# Fitting an antibody to a hydrogenase chaperone

How does an antibody grip a surface where oily side chains sit among charges of both signs? It has to cover the hydrophobic groups while finding partners for the polar ones it takes away from water. That is the problem at this site on a HypC/HybG/HupF family hydrogenase formation chaperone. The structures and binding effects described here all come from computation, and none is an experimental measurement.

Target sequence: MCLAFPARLVELGPDGHEGVVELWGVKRKVSLALVDKSKLIPGRTYVVVHAGFAISILDEEEAKRTLELLDEVLAEARSA

Starting antibody Fv: VH: QVQLQQSGAELVKPGASVKLSCKASGYSIKSGTMNWVRQRPEQGLEWIGWIQSFFGETQYNEKFKGKATLTTDTSSSTAYMQLSRLTSEDSAVYFCARYNDVDDREYWGQGTLVTVSA VL: DIVMTQSPATLSVTPGDRVSLSCRASQSIGNLLHWYQQKSHESPRLLIKYASQLESGIPSRFSGSGSGSDFTLSINSVEPEDVGVYYCQNYYSTPYTFGAGTKLELK

A model of the two together, with the target as the first chain:
Amino acid sequence: MCLAFPARLVELGPDGHEGVVELWGVKRKVSLALVDKSKLIPGRTYVVVHAGFAISILDEEEAKRTLELLDEVLAEARSA
Amino acid sequence: QVQLQQSGAELVKPGASVKLSCKASGYSIKSGTMNWVRQRPEQGLEWIGWIQSFFGETQYNEKFKGKATLTTDTSSSTAYMQLSRLTSEDSAVYFCARYNDVDDREYWGQGTLVTVSA
Amino acid sequence: DIVMTQSPATLSVTPGDRVSLSCRASQSIGNLLHWYQQKSHESPRLLIKYASQLESGIPSRFSGSGSGSDFTLSINSVEPEDVGVYYCQNYYSTPYTFGAGTKLELK
Repeated sequence: MCLAFPARLVELGPDGHEGVVELWGVKRKVSLALVDKSKLIPGRTYVVVHAGFAISILDEEEAKRTLELLDEVLAEARSA
Repeated sequence: QVQLQQSGAELVKPGASVKLSCKASGYSIKSGTMNWVRQRPEQGLEWIGWIQSFFGETQYNEKFKGKATLTTDTSSSTAYMQLSRLTSEDSAVYFCARYNDVDDREYWGQGTLVTVSA
Repeated sequence: DIVMTQSPATLSVTPGDRVSLSCRASQSIGNLLHWYQQKSHESPRLLIKYASQLESGIPSRFSGSGSGSDFTLSINSVEPEDVGVYYCQNYYSTPYTFGAGTKLELK
């Protein structure tokens, strides 16, 4: 996948350097080293995940728009 | 509008297998896990497992390994659960369910009744 | 497997009552706990996700609280349509086990 994935943060590790995100229903461990940890709220915050890293924080509307676009891309790729 | 439509009721004999379907409309089946849940008569809910076709992953409740097999056909937007070597203990309603991140809602199929009777 | 223990098994109420339903996990699960409602002859419906987040479209009289191993579902003013069975579900690790349910019924 070339696209960076929006994912919901579901768990913070003990020191906040790692966390668990949910990528289309699948839990994955990620590094949180590149984001402002003071803005992370498990169960609410969305992040952009690339190559095992959270690389930015998305607001909920941006995350939902991105997920909607990815869903449409997958539907079109199926028909191609 | 997301909808999950399950296949119709099944009446089968002990030892048989059945393949239940759950057709998704209004979203890509690849963009989430499809979960399967059993409810035996007058009993609670039992999580069977999930399948995620984009990542090629499945997870099963150990209780159902060897009993249930989860697959998808992405071209028809349909998830399947095959139940093998049925006994009367397998008589239940079987639900499919999926969370949709776009509208922040979880959708459930209407359930499929499986009756195993000699 | 994580065991989810719900109490009480049955709760008899009058419309307008404030009620609380308890769920206890056999180990800490953080806030990874979901609450479901199932009305007679219907599919389950997600009410609360991640212990305290109200699902889209669910009335605000429902709320969830707790973390770790002790969780509560509250209904601040019960309505007749709230009759049904309420399940909690471990969402921390597979198998995503459910509690046995609390049946909410009218007196």

Antibody residues carry H: or L: for the heavy or light chain, and target residues have no prefix. Numbering runs sequentially along each chain. Each candidate is built from, and compared with, the current lead, which is initially the starting antibody.

## The heavy-chain loops and the light-chain rim

What happens when H:S31Y, H:T33S, H:E57D and L:K49Q arrive together? Predicted affinity decreases sharply. In the lead, CDR-H1 residue H:Ser31 touches Trp24 and hydrogen-bonds to Asp71, H:Thr33 rests on Gly25, H:Glu57 pairs with Arg28, and framework residue L:Lys49 sits near the like-charged Arg8. The candidate has no reliable modelled position, so the cause stays unclear.

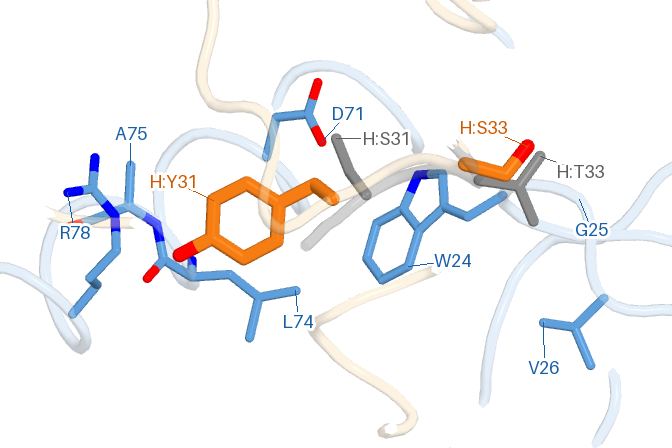
H:S31Y and H:T33S near Trp24, Gly25 and Asp71, with old side chains gray, new ones orange and target residues blue. Throughout, dashed lines are the polar contacts of just the one model drawn; some don't hold up in repeat predictions, and the text doesn't count them.

How about H:S31V and H:T33K, with L:L32Y in CDR-L1? These are expected to hurt badly. Valine lacks the hydroxyl that reaches Asp71, lysine brings a long, charged chain near Gly25, and tyrosine enlarges a residue that grazes Val10. Any of these could matter, but the binding geometry is too uncertain to tell.

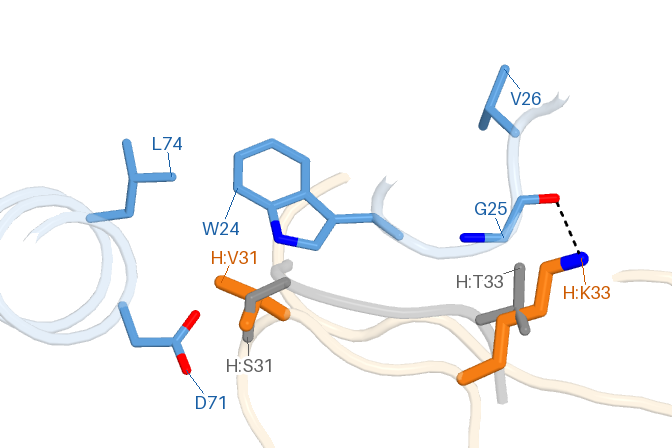
H:S31V and H:T33K beside Trp24, Gly25 and Asp71.

What do H:S28T, H:F55Y and L:Y50N do? They cause a large drop in predicted affinity. H:Thr28 loses the backbone hydrogen bond to Asp71. In CDR-H2, H:Tyr55 leaves the hydrophobic patch of Phe5, Leu23 and Val26. In CDR-L2, L:Asn50 only brushes Arg8 and Gly43, where tyrosine covered both, along with Val10, and bonded to Glu22. Lost aromatic contact is a plausible contributor.

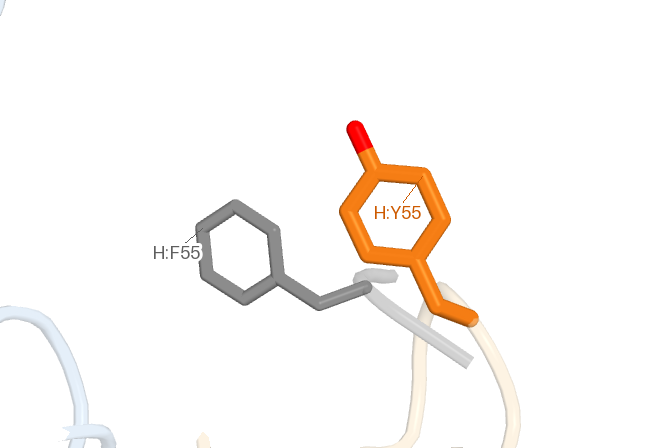
H:F55Y, with the earlier antibody overlaid on the new pose.

And H:K30N, H:D101E and L:Y50H? Predicted affinity holds about steady. In CDR-H3, H:Glu101 keeps aspartate's contact with Leu67 and adds a salt bridge to Arg8 and a hydrogen bond to Tyr46. However, H:Asn30 loosens the contact with Leu74, and L:His50 retains only Gly43. Gains and losses may cancel, and the lead stays.

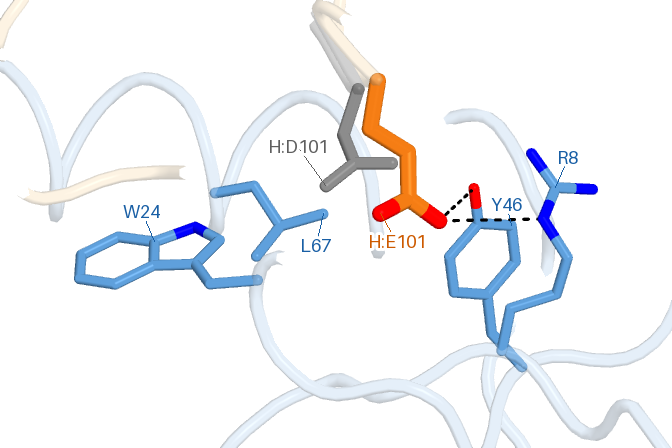
H:D101E among Arg8, Trp24, Tyr46 and Leu67.

What does L:Y92R in CDR-L3 do alone? It is expected to hurt. Tyrosine only skims Glu11 and Lys27, whereas arginine forms a salt bridge with Glu11. Elsewhere, H:Asp104 loses its bridge to Lys64 and H:Phe54 loses Phe5, so the new ion pair may come at a cost across the interface.

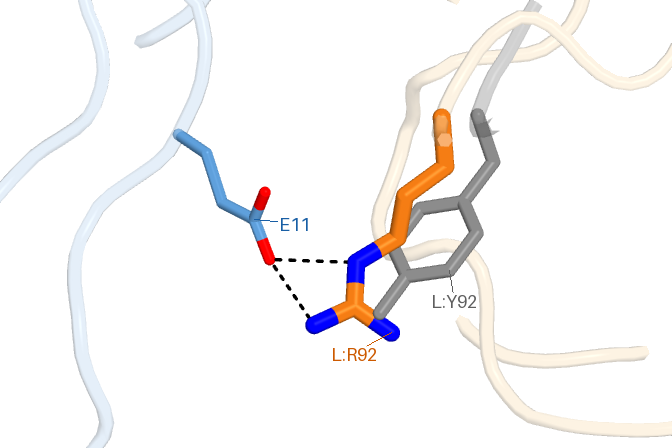
L:Y92R next to Glu11.

## CDR-H3 and its neighbors

Where do H:E57R, H:V102G, H:D104E and L:N31T take the design? Predicted affinity falls a long way, with no trustworthy pose to inspect. Arginine would face Arg28 with a like charge, and glycine removes the side chain lying against Leu67 and Glu68. Glutamate lengthens the partner of Arg8 and Lys64, while threonine replaces a marginal contact with Val10 and Pro42. Their individual effects are unknown.

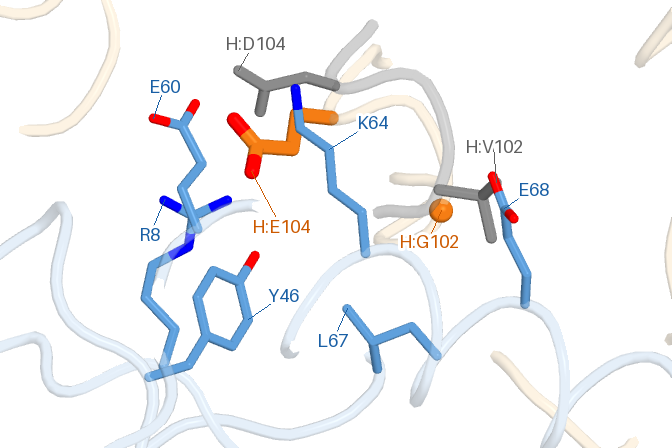
H:D104E and H:V102G near Arg8, Lys64, Leu67 and Glu68.

How do H:S31F, H:T33S and L:Y96K fare? The expected harm is large. H:Phe31 reaches Trp24, Leu74 and Ala75 but gives up the hydrogen bond to Asp71, and H:Ser33 sits more loosely on Gly25. In CDR-L3, a hydrogen bond to Lys27 becomes a meeting of positive charges, which probably adds to the damage.

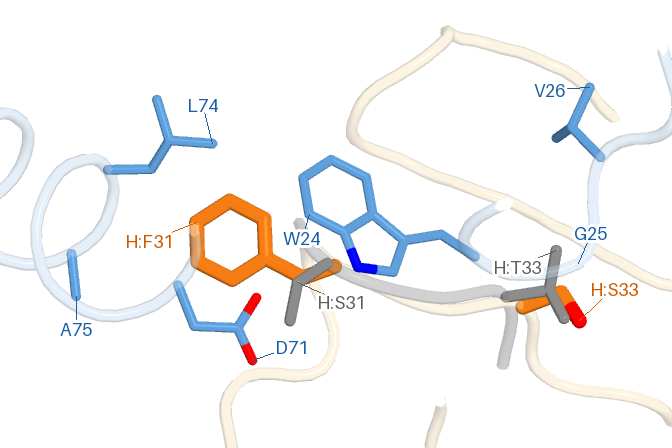
H:S31F and H:T33S with Trp24, Gly25, Asp71 and Leu74.

What about H:N100Y in CDR-H3? Predicted affinity increases, and this candidate becomes the current lead. Asparagine makes no lasting contact, while the longer tyrosine hydrogen-bonds to Asp71 on the target's helix. Neighboring H:Asp101 also engages Arg8 and Tyr46, although L:Tyr50 loses its bond to Glu22. Extra reach toward an acidic partner likely explains part of the gain.

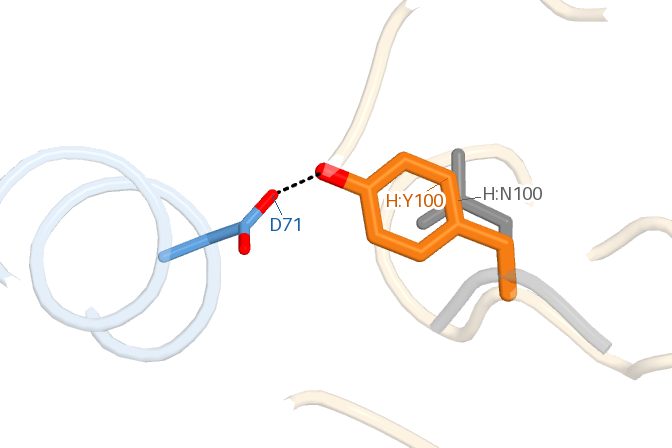
H:N100Y beside Asp71.

## Around Trp24 and Asp71

What does the added methyl group of H:S31T do? Predicted affinity decreases. Threonine keeps the Trp24 contact and the Asp71 hydrogen bond, and adds contact with Leu74. Yet H:Ser28 loses Asp71, and H:Asp101 loses its bonds to Arg8 and Tyr46. In this setting, the local gain seems to disturb other contacts.

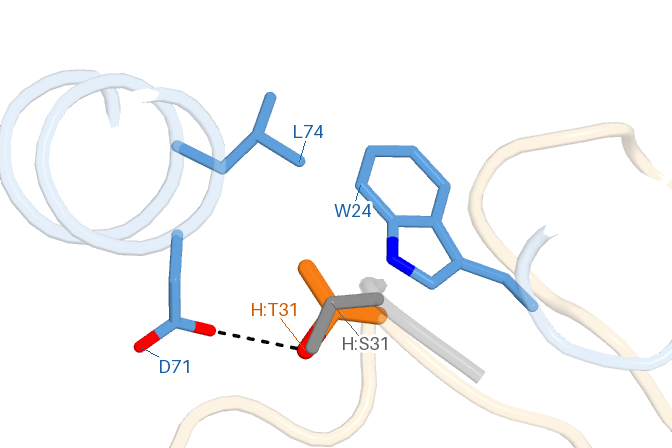
H:S31T among Trp24, Asp71 and Leu74.

And removing a methyl group, with H:T33S alone? This is expected to hurt as well. Threonine's contact with Gly25 dwindles to a light touch. Nearby residues gain contacts with Trp24, but H:Gln52 loses its bond to that residue's backbone, H:Ser28 loses Asp71 and H:Lys30 loses Leu74. The rearrangement appears to be a poor trade here.

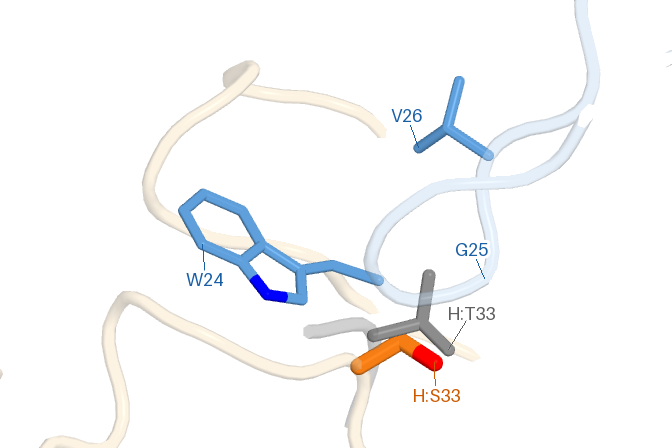
H:T33S beside Trp24, Gly25 and Val26.

What follows from H:S28A, H:F54R, H:Y99D and L:Y92R? Predicted affinity drops steeply. Alanine alters a residue whose backbone binds Asp71, arginine replaces the ring against Phe5, Trp24 and Leu74, and aspartate replaces a tyrosine bonded to Arg8. L:Arg92 returns near Glu11. Putting a charge in the hydrophobic patch looks costly, but without a dependable structure that remains a guess.

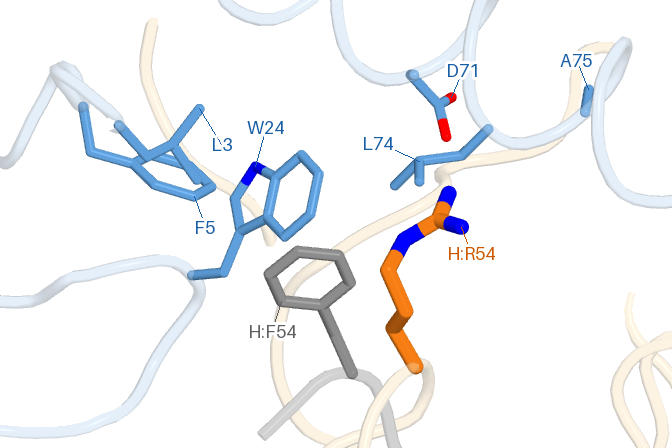
H:F54R near Phe5, Trp24 and Leu74, with the variant overlaid on the earlier design's pose.

How does H:S28I in CDR-H1 perform alone? It is expected to hurt severely. Isoleucine makes no stable target contact, and the backbone bond to Asp71 disappears. H:Lys30, H:Trp50 and H:Gln52 also lose contacts. Because serine binds through its backbone, the effect may involve loop shape, though the contacts do not settle this.

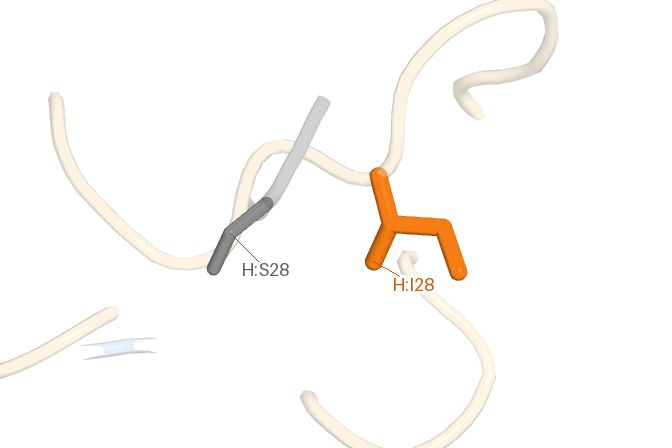
H:S28I, with the earlier antibody superimposed on the new pose.

## The Lys27 strand and its flanks

What is the effect of L:Y96L? A large decrease in predicted affinity. Leucine cannot replace tyrosine's hydrogen bond to Lys27 and falls out of contact, while H:Trp50 shifts from Val26 to Gly25. Together with the earlier lysine variant, this suggests that Lys27 favors a hydrogen-bond acceptor here.

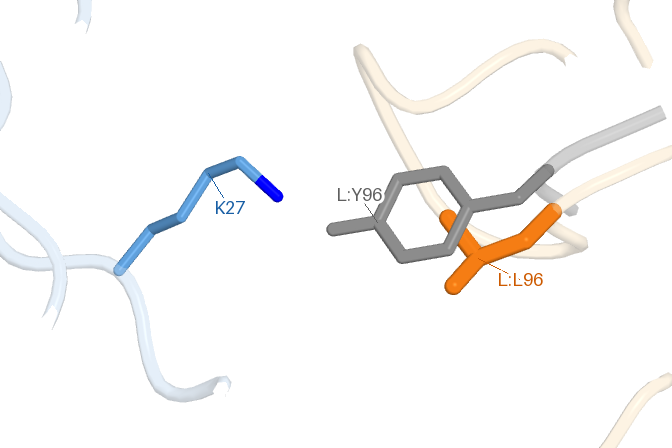
L:Y96L and Lys27.

How does the set H:F55Y, H:E57Q, H:D104F and L:Y91T do? Predicted affinity is far lower. The mutations add a hydroxyl beside Leu23 and Val26, remove the negative charges facing Arg28, Arg8 and Lys64, and replace the tyrosine holding Glu22 and Lys27. No convincing complex emerges, so the blame cannot be divided.

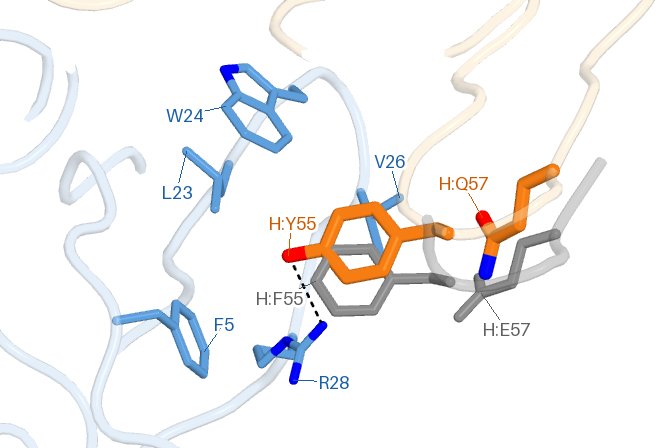
H:F55Y and H:E57Q near Leu23, Val26 and Arg28.

What comes of combining H:Y27G, H:T33S, L:Y50F and L:Y92R? They are expected to help, and all four enter the current lead. H:Gly27 gives up a faint contact with Asp71. H:Ser33 trades contact with Gly25 for a backbone-to-backbone hydrogen bond with Trp24. L:Phe50 still covers Arg8, Val10 and Gly43, and L:Arg92 bridges to Glu11.

H:T33S and L:Y92R each lowered predicted affinity alone, so their effects may depend on their surroundings, or the other mutations may outweigh them. Glycine might let CDR-H1 settle differently, but no candidate isolates it.

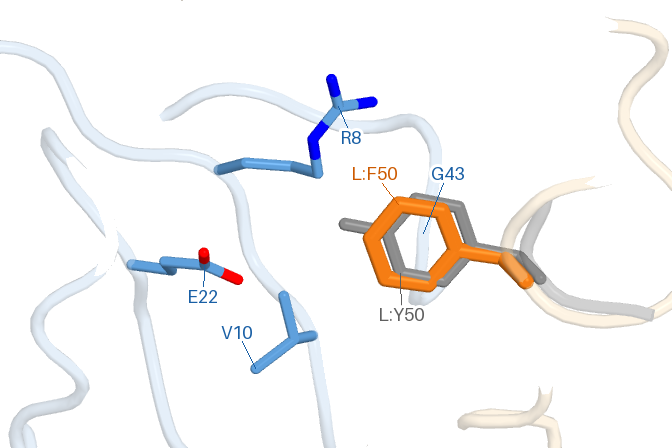
L:Y50F among Arg8, Val10, Glu22 and Gly43.

What about H:S31T, H:G32A and H:D101M? Predicted affinity rises, and these mutations are carried forward. H:Thr31 keeps serine's Asp71 bond and adds Leu74, while H:Ala32, like glycine, only grazes Trp24. H:Met101 gives up aspartate's bond to the Trp24 backbone and nestles against Leu23, Trp24 and Leu67. H:Ser28 also regains Asp71.

Methionine plausibly suits these hydrophobic neighbors, though the credit belongs to the group. The Arg8 and Tyr46 bonds that H:S31T disrupted earlier are already absent from the preceding lead, which may explain why threonine is tolerated now.

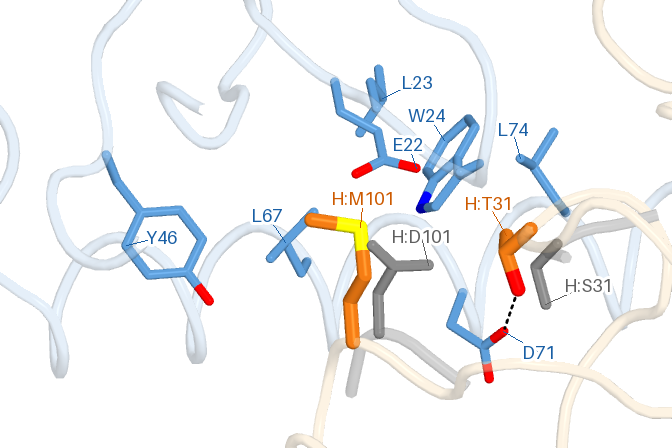
H:D101M and H:S31T with Leu23, Trp24, Leu67, Asp71 and Leu74.

## What this target wants

That last candidate is the best overall, with a confidently modelled interface and much higher predicted affinity than the start. It carries H:Y27G, H:S31T, H:G32A, H:T33S, H:N100Y, H:D101M, L:Y50F and L:Y92R.

Final sequence: VH: QVQLQQSGAELVKPGASVKLSCKASGGSIKTASMNWVRQRPEQGLEWIGWIQSFFGETQYNEKFKGKATLTTDTSSSTAYMQLSRLTSEDSAVYFCARYYMVDDREYWGQGTLVTVSA VL: DIVMTQSPATLSVTPGDRVSLSCRASQSIGNLLHWYQQKSHESPRLLIKFASQLESGIPSRFSGSGSGSDFTLSINSVEPEDVGVYYCQNYRSTPYTFGAGTKLELK

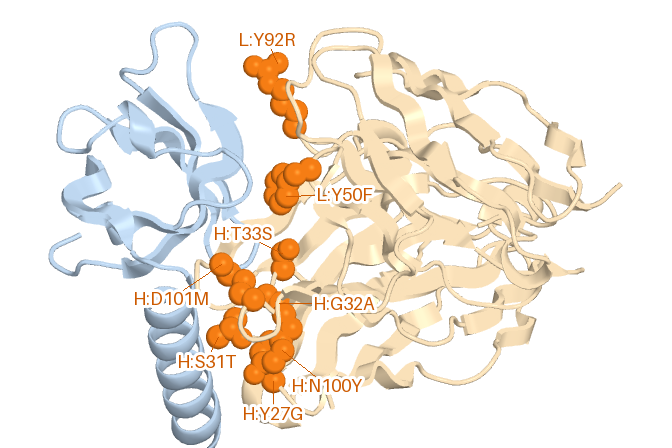
The whole final complex, with the target pale blue, the antibody pale orange and side chains that differ from the start as orange spheres.

The predictions favor hydrophobic cover for Leu23, Trp24, Val26, Leu67 and Leu74, supplied by H:Trp50, H:Phe54, H:Phe55, H:Met101 and H:Val102. Along the helix, they favor serine at H:28 and hydroxyls for Asp71 from H:Tyr100 and a small residue at H:31. Serine or threonine at H:33 fits beside Trp24 and Gly25, with the choice depending on context.

Around that core, the favored design keeps L:Tyr96 for Lys27, L:Tyr91 for Glu22 and Lys27, and an aromatic ring at L:50 over Arg8 and Val10. H:Glu57 pairs with Arg28, while H:Asp104 and H:Tyr99 meet Arg8. Of these, only L:Tyr96 is tested by a single mutation.

The predictions argue against isoleucine at H:28 and leucine at L:96. Less directly, they discourage large rings at H:31, added polarity at H:54 and H:55, and positive charges facing Lys27 or Arg28. A new salt bridge such as L:Arg92 to Glu11 does not guarantee a predicted gain, so judge each contact alongside what changes elsewhere.